The target is TonB from Sphingomonadaceae.

Target sequence: MKSQHLKTLACLSLFGTWPAMAQNTSPFGEAIKDYGGATLLTPRWLSVADYPRKALEGEISGRVVVAFDINAKGRVENCEVKSSSGHKALDVVPCRSLERKARFASPTDDAGTPQTTGGVVSVDFWIPE

Starting minibinder sequence: MREEYYRRFLELVERGRRLKNRRAREKFREFYEVFRRWYRRGRRGRFYEFAEEFYEDVREDYA

A model of the two together, with the target as the first chain:
């Protein structure tokens, strides 16, 4: 297949290339998604709409790394920023969104009892150009 | 191409005004001024697609 259609500006990438702003081609390097054996049930826990307005106005970009607990009910607790973007407006977003919107199926032990685990994710806030 | 993206942006603004959820309308309205300023500064390329993605995410987040 040839890429001769690039001039047609078929912008389908908006629908298929940004699962929660994490991308393989991030200008910040490889994405981190480690859920400690839990399964994410809410892939849209973070969306472009969560980009802070003032950060967009200032064209502020960055990567935030957070670590958190996933309790036996599949909820996020004790989320902490492990690597700051350098901008507090960006840094507060992943933990807030995880605690409010993320839902997991927690891993089970041999008896089928849900277990607490921990996760680490990176979030890339960047503006295409 | 710029005229097409600007026309699409204006259409997107009208679609945002017709969102049924009040919080969705308010959230998208906050974005109008940001994107309008970017347009006036001559931002190009995928910025118009960013605005469309923002609309879709707002619509889904408040669905």
């Amino acid at each position: 297949m040839k890429s001769q259609h690039l001039k047609t500006l078929a912008c389908l990438s908006l629908f298929g290339t940004w699962p929660a702003m994490a991308q393989n081609t991030s200008p910040f390097g490889e994405a981190i998604k480690d859920y400690g054996g839990a399964t994410l049930l809410t892939p849209r826990w973070l969306s472009v709409a969560d980009y802070p307005r003032k950060a967009l106005e200032g064209e502020i970009s960055g990567r935030v790394v957070v670590a958190f607990d996933i309790n036996a009910k599949g909820r996020v607790e004790n989320c902490e920023v492990k690597s700051s973007s350098g901008h507090k407006a960006l840094d507060v977003v992943p933990c807030r969104s995880l605690e409010r919107k993320a839902r997991f199926a927690s891993p089970t032990d041999d008896a089928g009892t849900p277990q607490t685990t921990g996760g680490v994710v990176s979030v890339d806030f960047w503006i295409p150009e | 191409m710029r005229e097409e993206y600007y026309r699409r942006f204006l259409e997107l603004v009208e679609r945002g005004r017709r969102l049924k959820n009040r919080r969705a309308r308010e959230k998208f309205r906050e974005f109008y001024e940001v994107f309008r300023r970017w347009y006036r500064r001559g931002r190009r390329g995928r910025f118009y697609e960013f605005a469309e993605e923002f609309y879709e995410d707002v619509r889904e987040d408040y669905a």

All structures and binding effects described here were predicted by computer rather than measured in a lab.

## Trial 1: R43W

R43W replaced a binder loop arginine that formed salt bridges with the target's E59 and E129. The mutation was predicted to be a setback. The tryptophan rested against target I127, but that greasy contact probably could not repay the lost charge pairing. The starting sequence remained the working design.

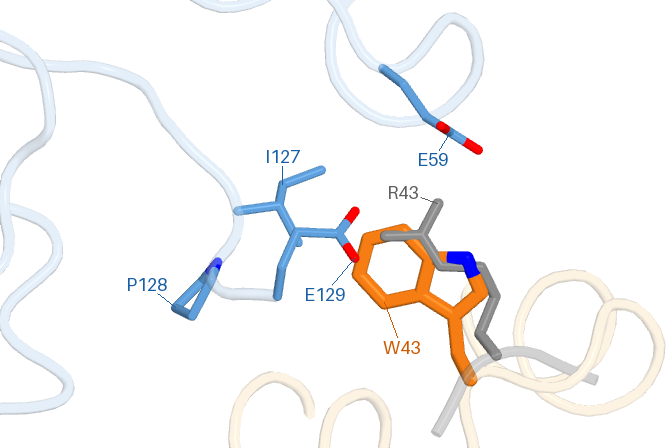
R43W near target E59, I127, P128 and E129, with the old side chain in gray, the new one in orange and target residues in blue. Only one of the repeated predictions is pictured each time, with dashes for its possible hydrogen bonds; the text follows the consensus of the predictions, so the two can differ.

## Trial 2: F47L

F47L shrank a residue in the binder's third helix that leaned on target I127. Relative to the working design, it was computed to be neutral for binding, and it was not kept. The leucine made no lasting target contact, while binder R43 gained a hydrogen bond to the backbone of target P128, which may have offset the loss.

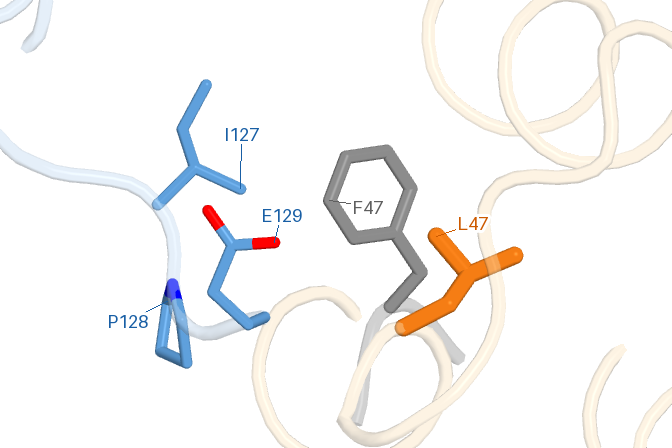
F47L with target I127, P128 and E129.

## Trial 3: D61L

D61L removed a third-helix aspartate that formed a salt bridge with target R44 and a hydrogen bond with S47, though it also sat near the like-charged target D50. Predicted binding went sharply down. The variant could not be placed reliably on TonB. Leucine can make neither polar interaction, and those presumably mattered more than any repulsion.

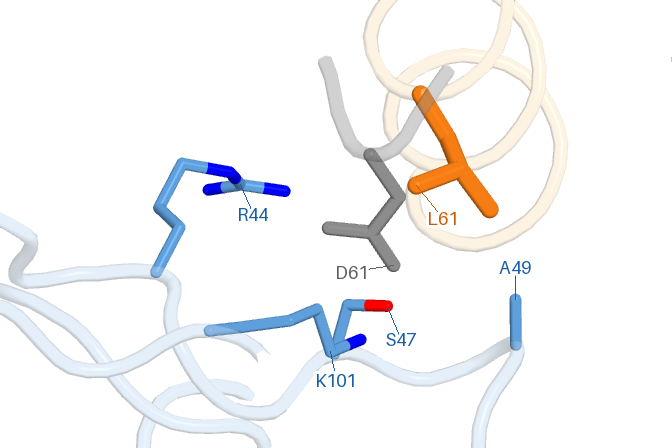
D61L with target R44, S47, A49 and K101.

## Trial 4: R43L and F54W

R43L removed the loop's bridges to target E59 and E129, while F54W enlarged a third-helix residue lying against target V48 and A49. The binder's modelled hold became looser. No dependable pose emerged. Lost charge pairing or crowding by the larger ring could each have been responsible.

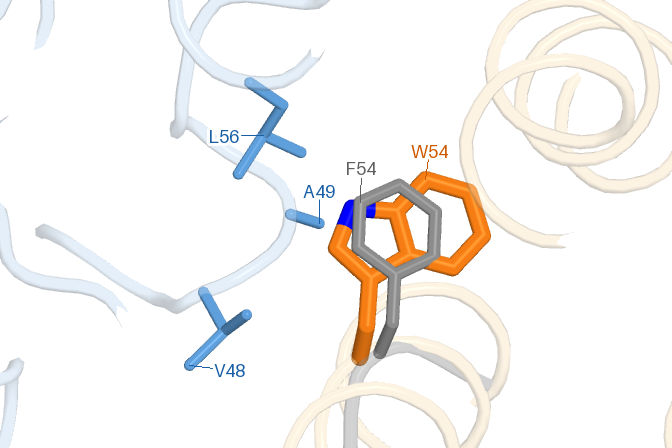
F54W laid onto the earlier design's pose, with target V48, A49 and L56.

## Trial 5: E53S and D61E

In the third helix, E53S shortened a side chain touching target V48, and D61E lengthened the partner of target R44 and S47. Binding was expected to be worse than that of the working design. The docking was uncertain. Glutamate keeps the charge but may reach too far for the aspartate's interactions, although the serine could also have contributed.

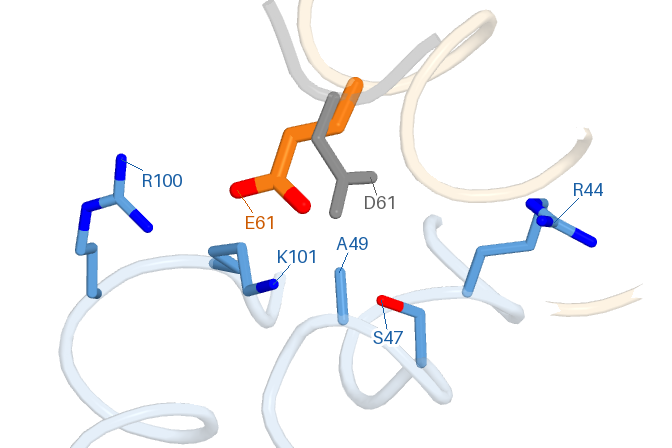
D61E with target R44, S47, A49, R100 and K101.

## Trial 6: F50V

F50V cut back a third-helix phenylalanine nestled against target V48, L56 and P128. The prediction marked it as a step backward. There was no trustworthy pose to inspect, but valine is plausibly too short to span that hydrophobic patch, and it is also less comfortable in a helix.

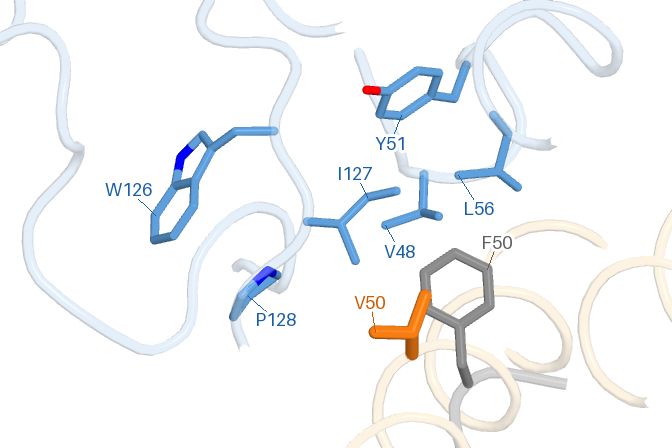
F50V with target V48, Y51, L56, W126, I127 and P128.

## Trial 7: K27F and F54M

K27F replaced a second-helix lysine that touched target A49 and hydrogen-bonded to its backbone. F54M swapped the binder's ring over target V48 and A49 for a flexible chain. Together they were predicted to be detrimental to binding. The binder's placement was unclear, and the cost may have come from the missing hydrogen bond donor, the missing ring or both.

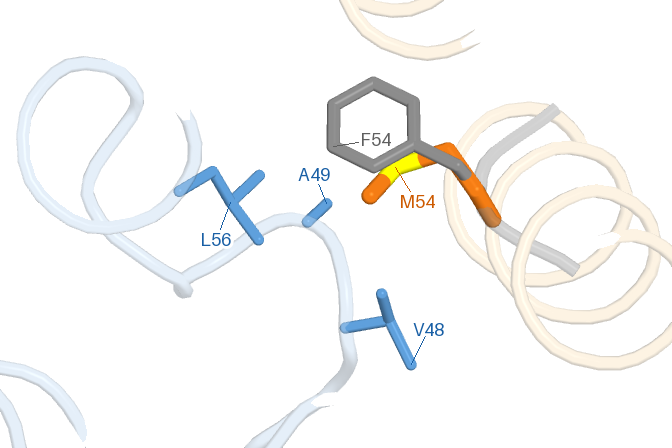
F54M with target V48, A49 and L56.

## Trial 8: F50Y

F50Y added a hydroxyl to the binder ring that contacted target V48, L56 and P128. Computed binding fell against the working design, which was still the starting sequence. No convincing pose was found. Burying a hydroxyl without a partner is costly, so this result and F50V together suggested a site that prefers a large, wholly nonpolar side chain.

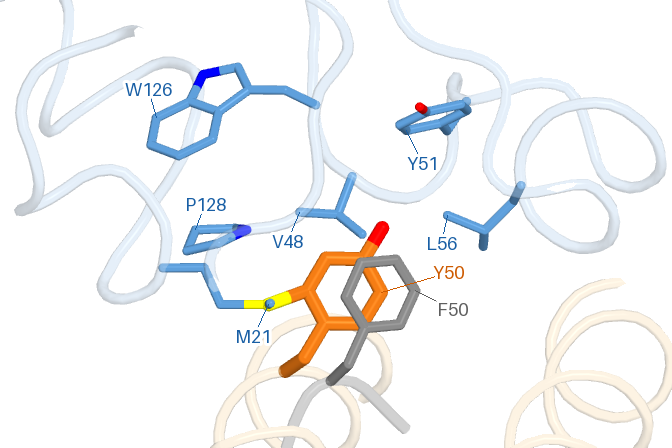
F50Y with target M21, V48, Y51, L56, W126 and P128.

## Trial 9: Y39F

Y39F took the hydroxyl off a second-helix tyrosine that had no consistent contact with TonB. The predicted grip tightened, and this variant became the working design. The phenylalanine made no lasting contact either, but the binder shifted on the target. Direct contacts did not explain the gain, which may have come from a change in how the binder's own helices packed.

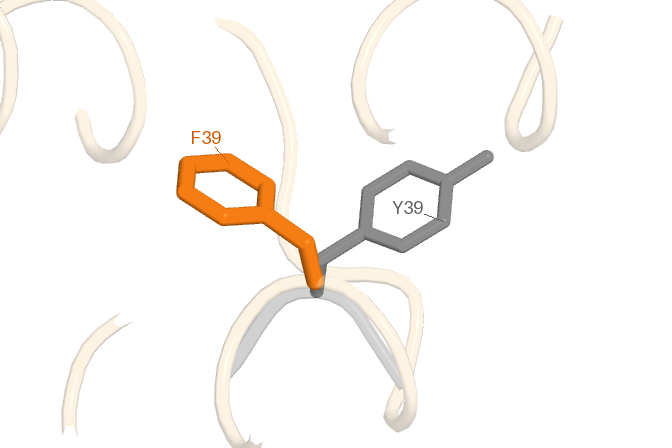
Y39F on the binder, with no target residue close enough to be drawn.

## Trial 10: F31Y and D57A

F31Y added a hydroxyl to a second-helix ring that now lay against target P52, R53 and L56. D57A trimmed a third-helix aspartate that formed a salt bridge and a backbone hydrogen bond with target R44, touched S47 and hydrogen-bonded to the backbone of V48. Modelled binding was better than that of the working design, and both mutations were carried forward.

Binder Y31 kept the ring's contacts and added hydrogen bonds to the backbone of target Y51 and R53, while binder A57 only grazed the target. Elsewhere, binder V34, R46 and F50 picked up target R53, E129 and I127, respectively, and binder F47 and F50 lost target P128. The new hydrogen bonds offer an appealing explanation, since they give the hydroxyl polar partners, but neither mutation was tested alone.

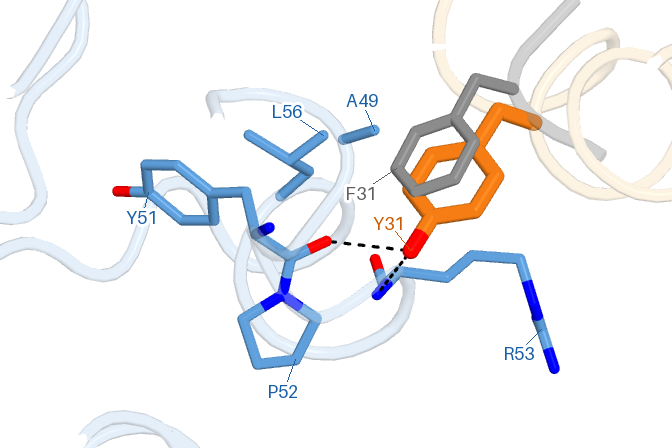
F31Y with target A49, Y51, P52, R53 and L56.

## Trial 11: Y31R and E53L

Y31R replaced the tyrosine that bonded to the target backbone and lay against P52, R53 and L56. E53L changed a binder glutamate touching target P19 and V48. The pair was predicted to be a major setback.

The arginine kept a hydrogen bond to the backbone of target Y51, but lost the packing with P52 and L56 and put a positive charge against target R53. The leucine only brushed P19 and V48, and binder A57 gained contact with target A49. Repulsion and lost packing at binder position 31 were plausible causes, though the leucine's share was unknown.

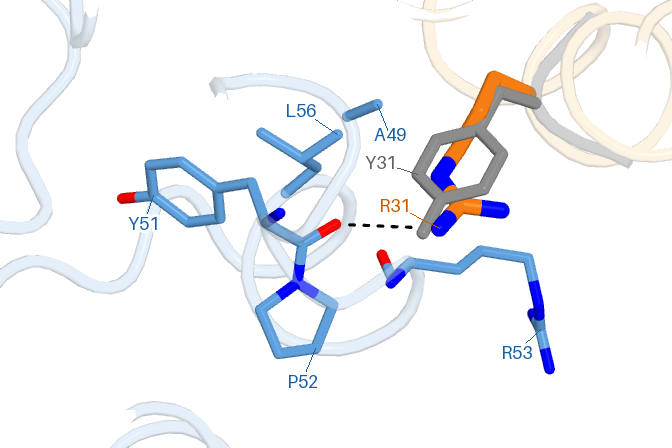
Y31R with target A49, Y51, P52, R53 and L56.

## Trial 12: Y31R and F50M

Y31R again replaced the tyrosine beside target Y51, P52, R53 and L56, while F50M changed the binder ring now touching target V48, Y51, L56 and I127. The combination was computed to be strongly detrimental to binding. No reliable complex was obtained. Removing two aromatic rings probably weakened the hydrophobic center of the interface, but their separate effects could not be told apart.

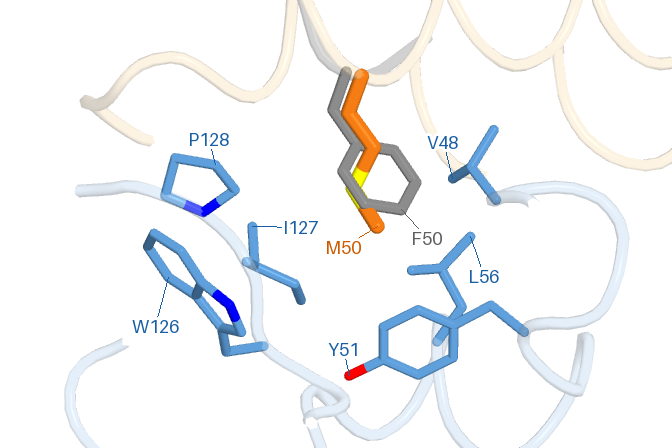
F50M with target V48, Y51, L56, W126, I127 and P128.

## Trial 13: V58Q

V58Q put a longer, polar side chain at a third-helix position that just skimmed target A49. Predicted binding dropped steeply against the working design. The glutamine also made only a glancing contact, but binder E60 lost its contact with target R44, and binder D61 lost its hydrogen bond to target S47 while moving away from D50. The valine may have helped seat this end of the helix.

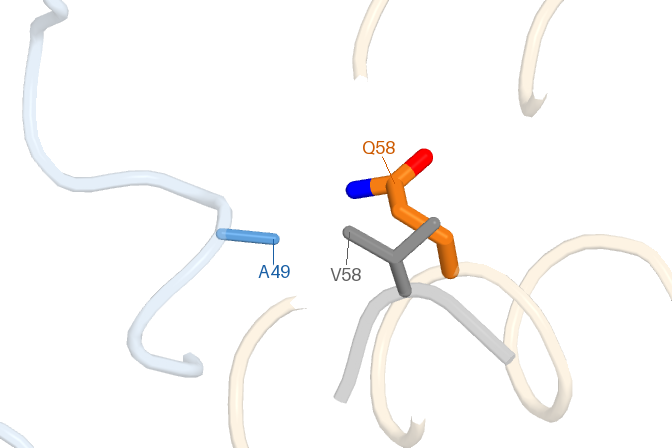
V58Q with target A49.

## Trial 14: V58F

V58F replaced the same binder valine, at the fringe of target A49, with a bulky ring. The expected hold on the target was far looser. The model settled on no clear pose. Since both a polar and a nonpolar replacement fared badly, the position probably needed valine's compact size.

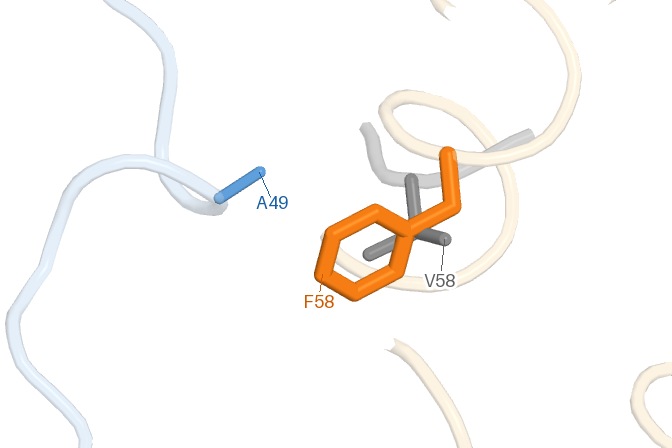
V58F with target A49.

## Trial 15: E53A

E53A reduced the third-helix glutamate lying against target P19 and V48 to a methyl side chain. Predicted binding was better than that of the working design, and the mutation was kept. The alanine scarcely reached V48, while binder F47 gained contact with target E59. Alanine favors helices, and it may also have spared the binder the cost of holding a charge against nonpolar residues. The earlier serine and leucine here had come with other mutations, so they offered no clean comparison.

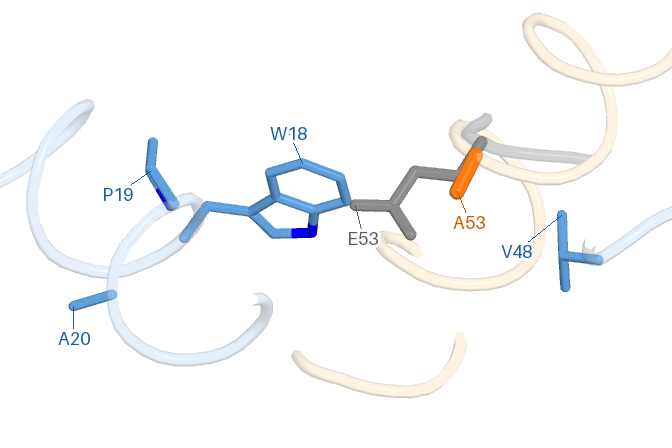
E53A with target W18, P19, A20 and V48.

## Trial 16: G45R and R46Q

G45R changed a binder loop glycine with no stable target contact, and R46Q changed the neighboring third-helix arginine, which rested on target P128 and E129. The pair was predicted to be a wash and was not adopted. Binder R45 found no steady partner, and Q46 kept both contacts, suggesting that this packing did not need a positive charge at position 46.

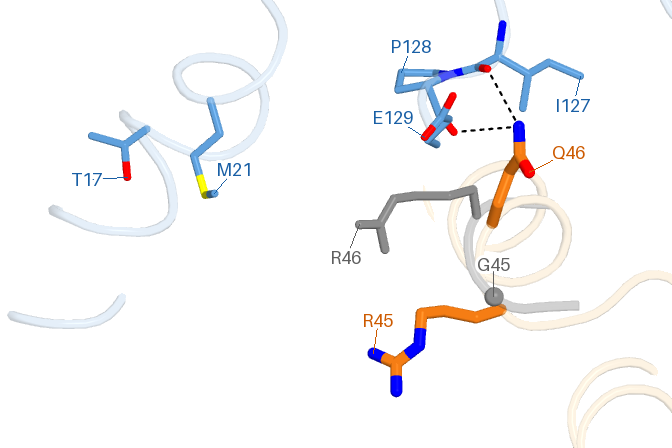
G45R and R46Q with target T17, M21, I127, P128 and E129.

## The final design

The best design came from trial 15 and carried F31Y, Y39F, E53A and D57A. Its predicted binding was far better than that of the starting design, and its interface was modelled with confidence.

Final sequence: MREEYYRRFLELVERGRRLKNRRAREKFREYYEVFRRWFRRGRRGRFYEFAEAFYEAVREDYA

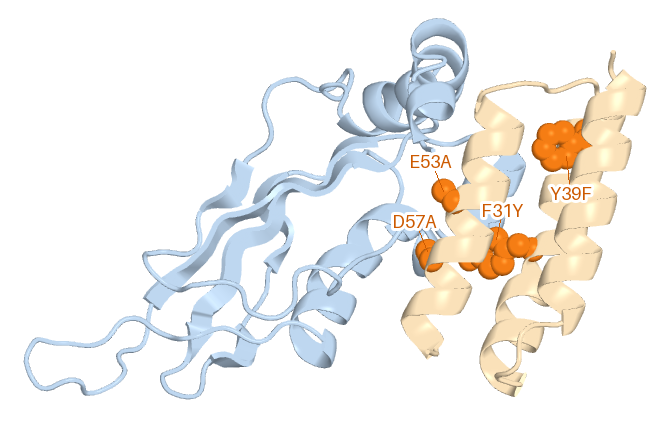
The final complex, with the target in pale blue, the binder in pale orange and the side chains that differ from the start as orange spheres.

## What TonB wants from a binder

The predictions favored an aromatic center over the target's hydrophobic patch. Binder F50 covered target V48, Y51, L56 and I127, flanked by binder W38 on L56 and I127 and binder F54 on V48 and A49. Binder Y31 combined ring packing with hydrogen bonds to the target backbone, whereas position 50 did best as phenylalanine.

Around that center, the favored design had matched polar partners. Binder R37 and R43 paired with target E57 and E59, and binder K27 bonded to the backbone of target A49. Binder E60 and D61 both paired with target R44, with D61 also reaching target S47. Small side chains suited the nearby binder positions: alanine at 53, valine at 58 and, at least alongside Y31, alanine at 57. Away from the interface, phenylalanine was preferred to tyrosine at binder position 39.

The predictions argued against hydrophobic replacements for binder R43 or D61, a smaller or more polar residue at 50, and a larger one at 58. Arginine at 31, facing target R53, also looked best avoided, although it was only tried in combination.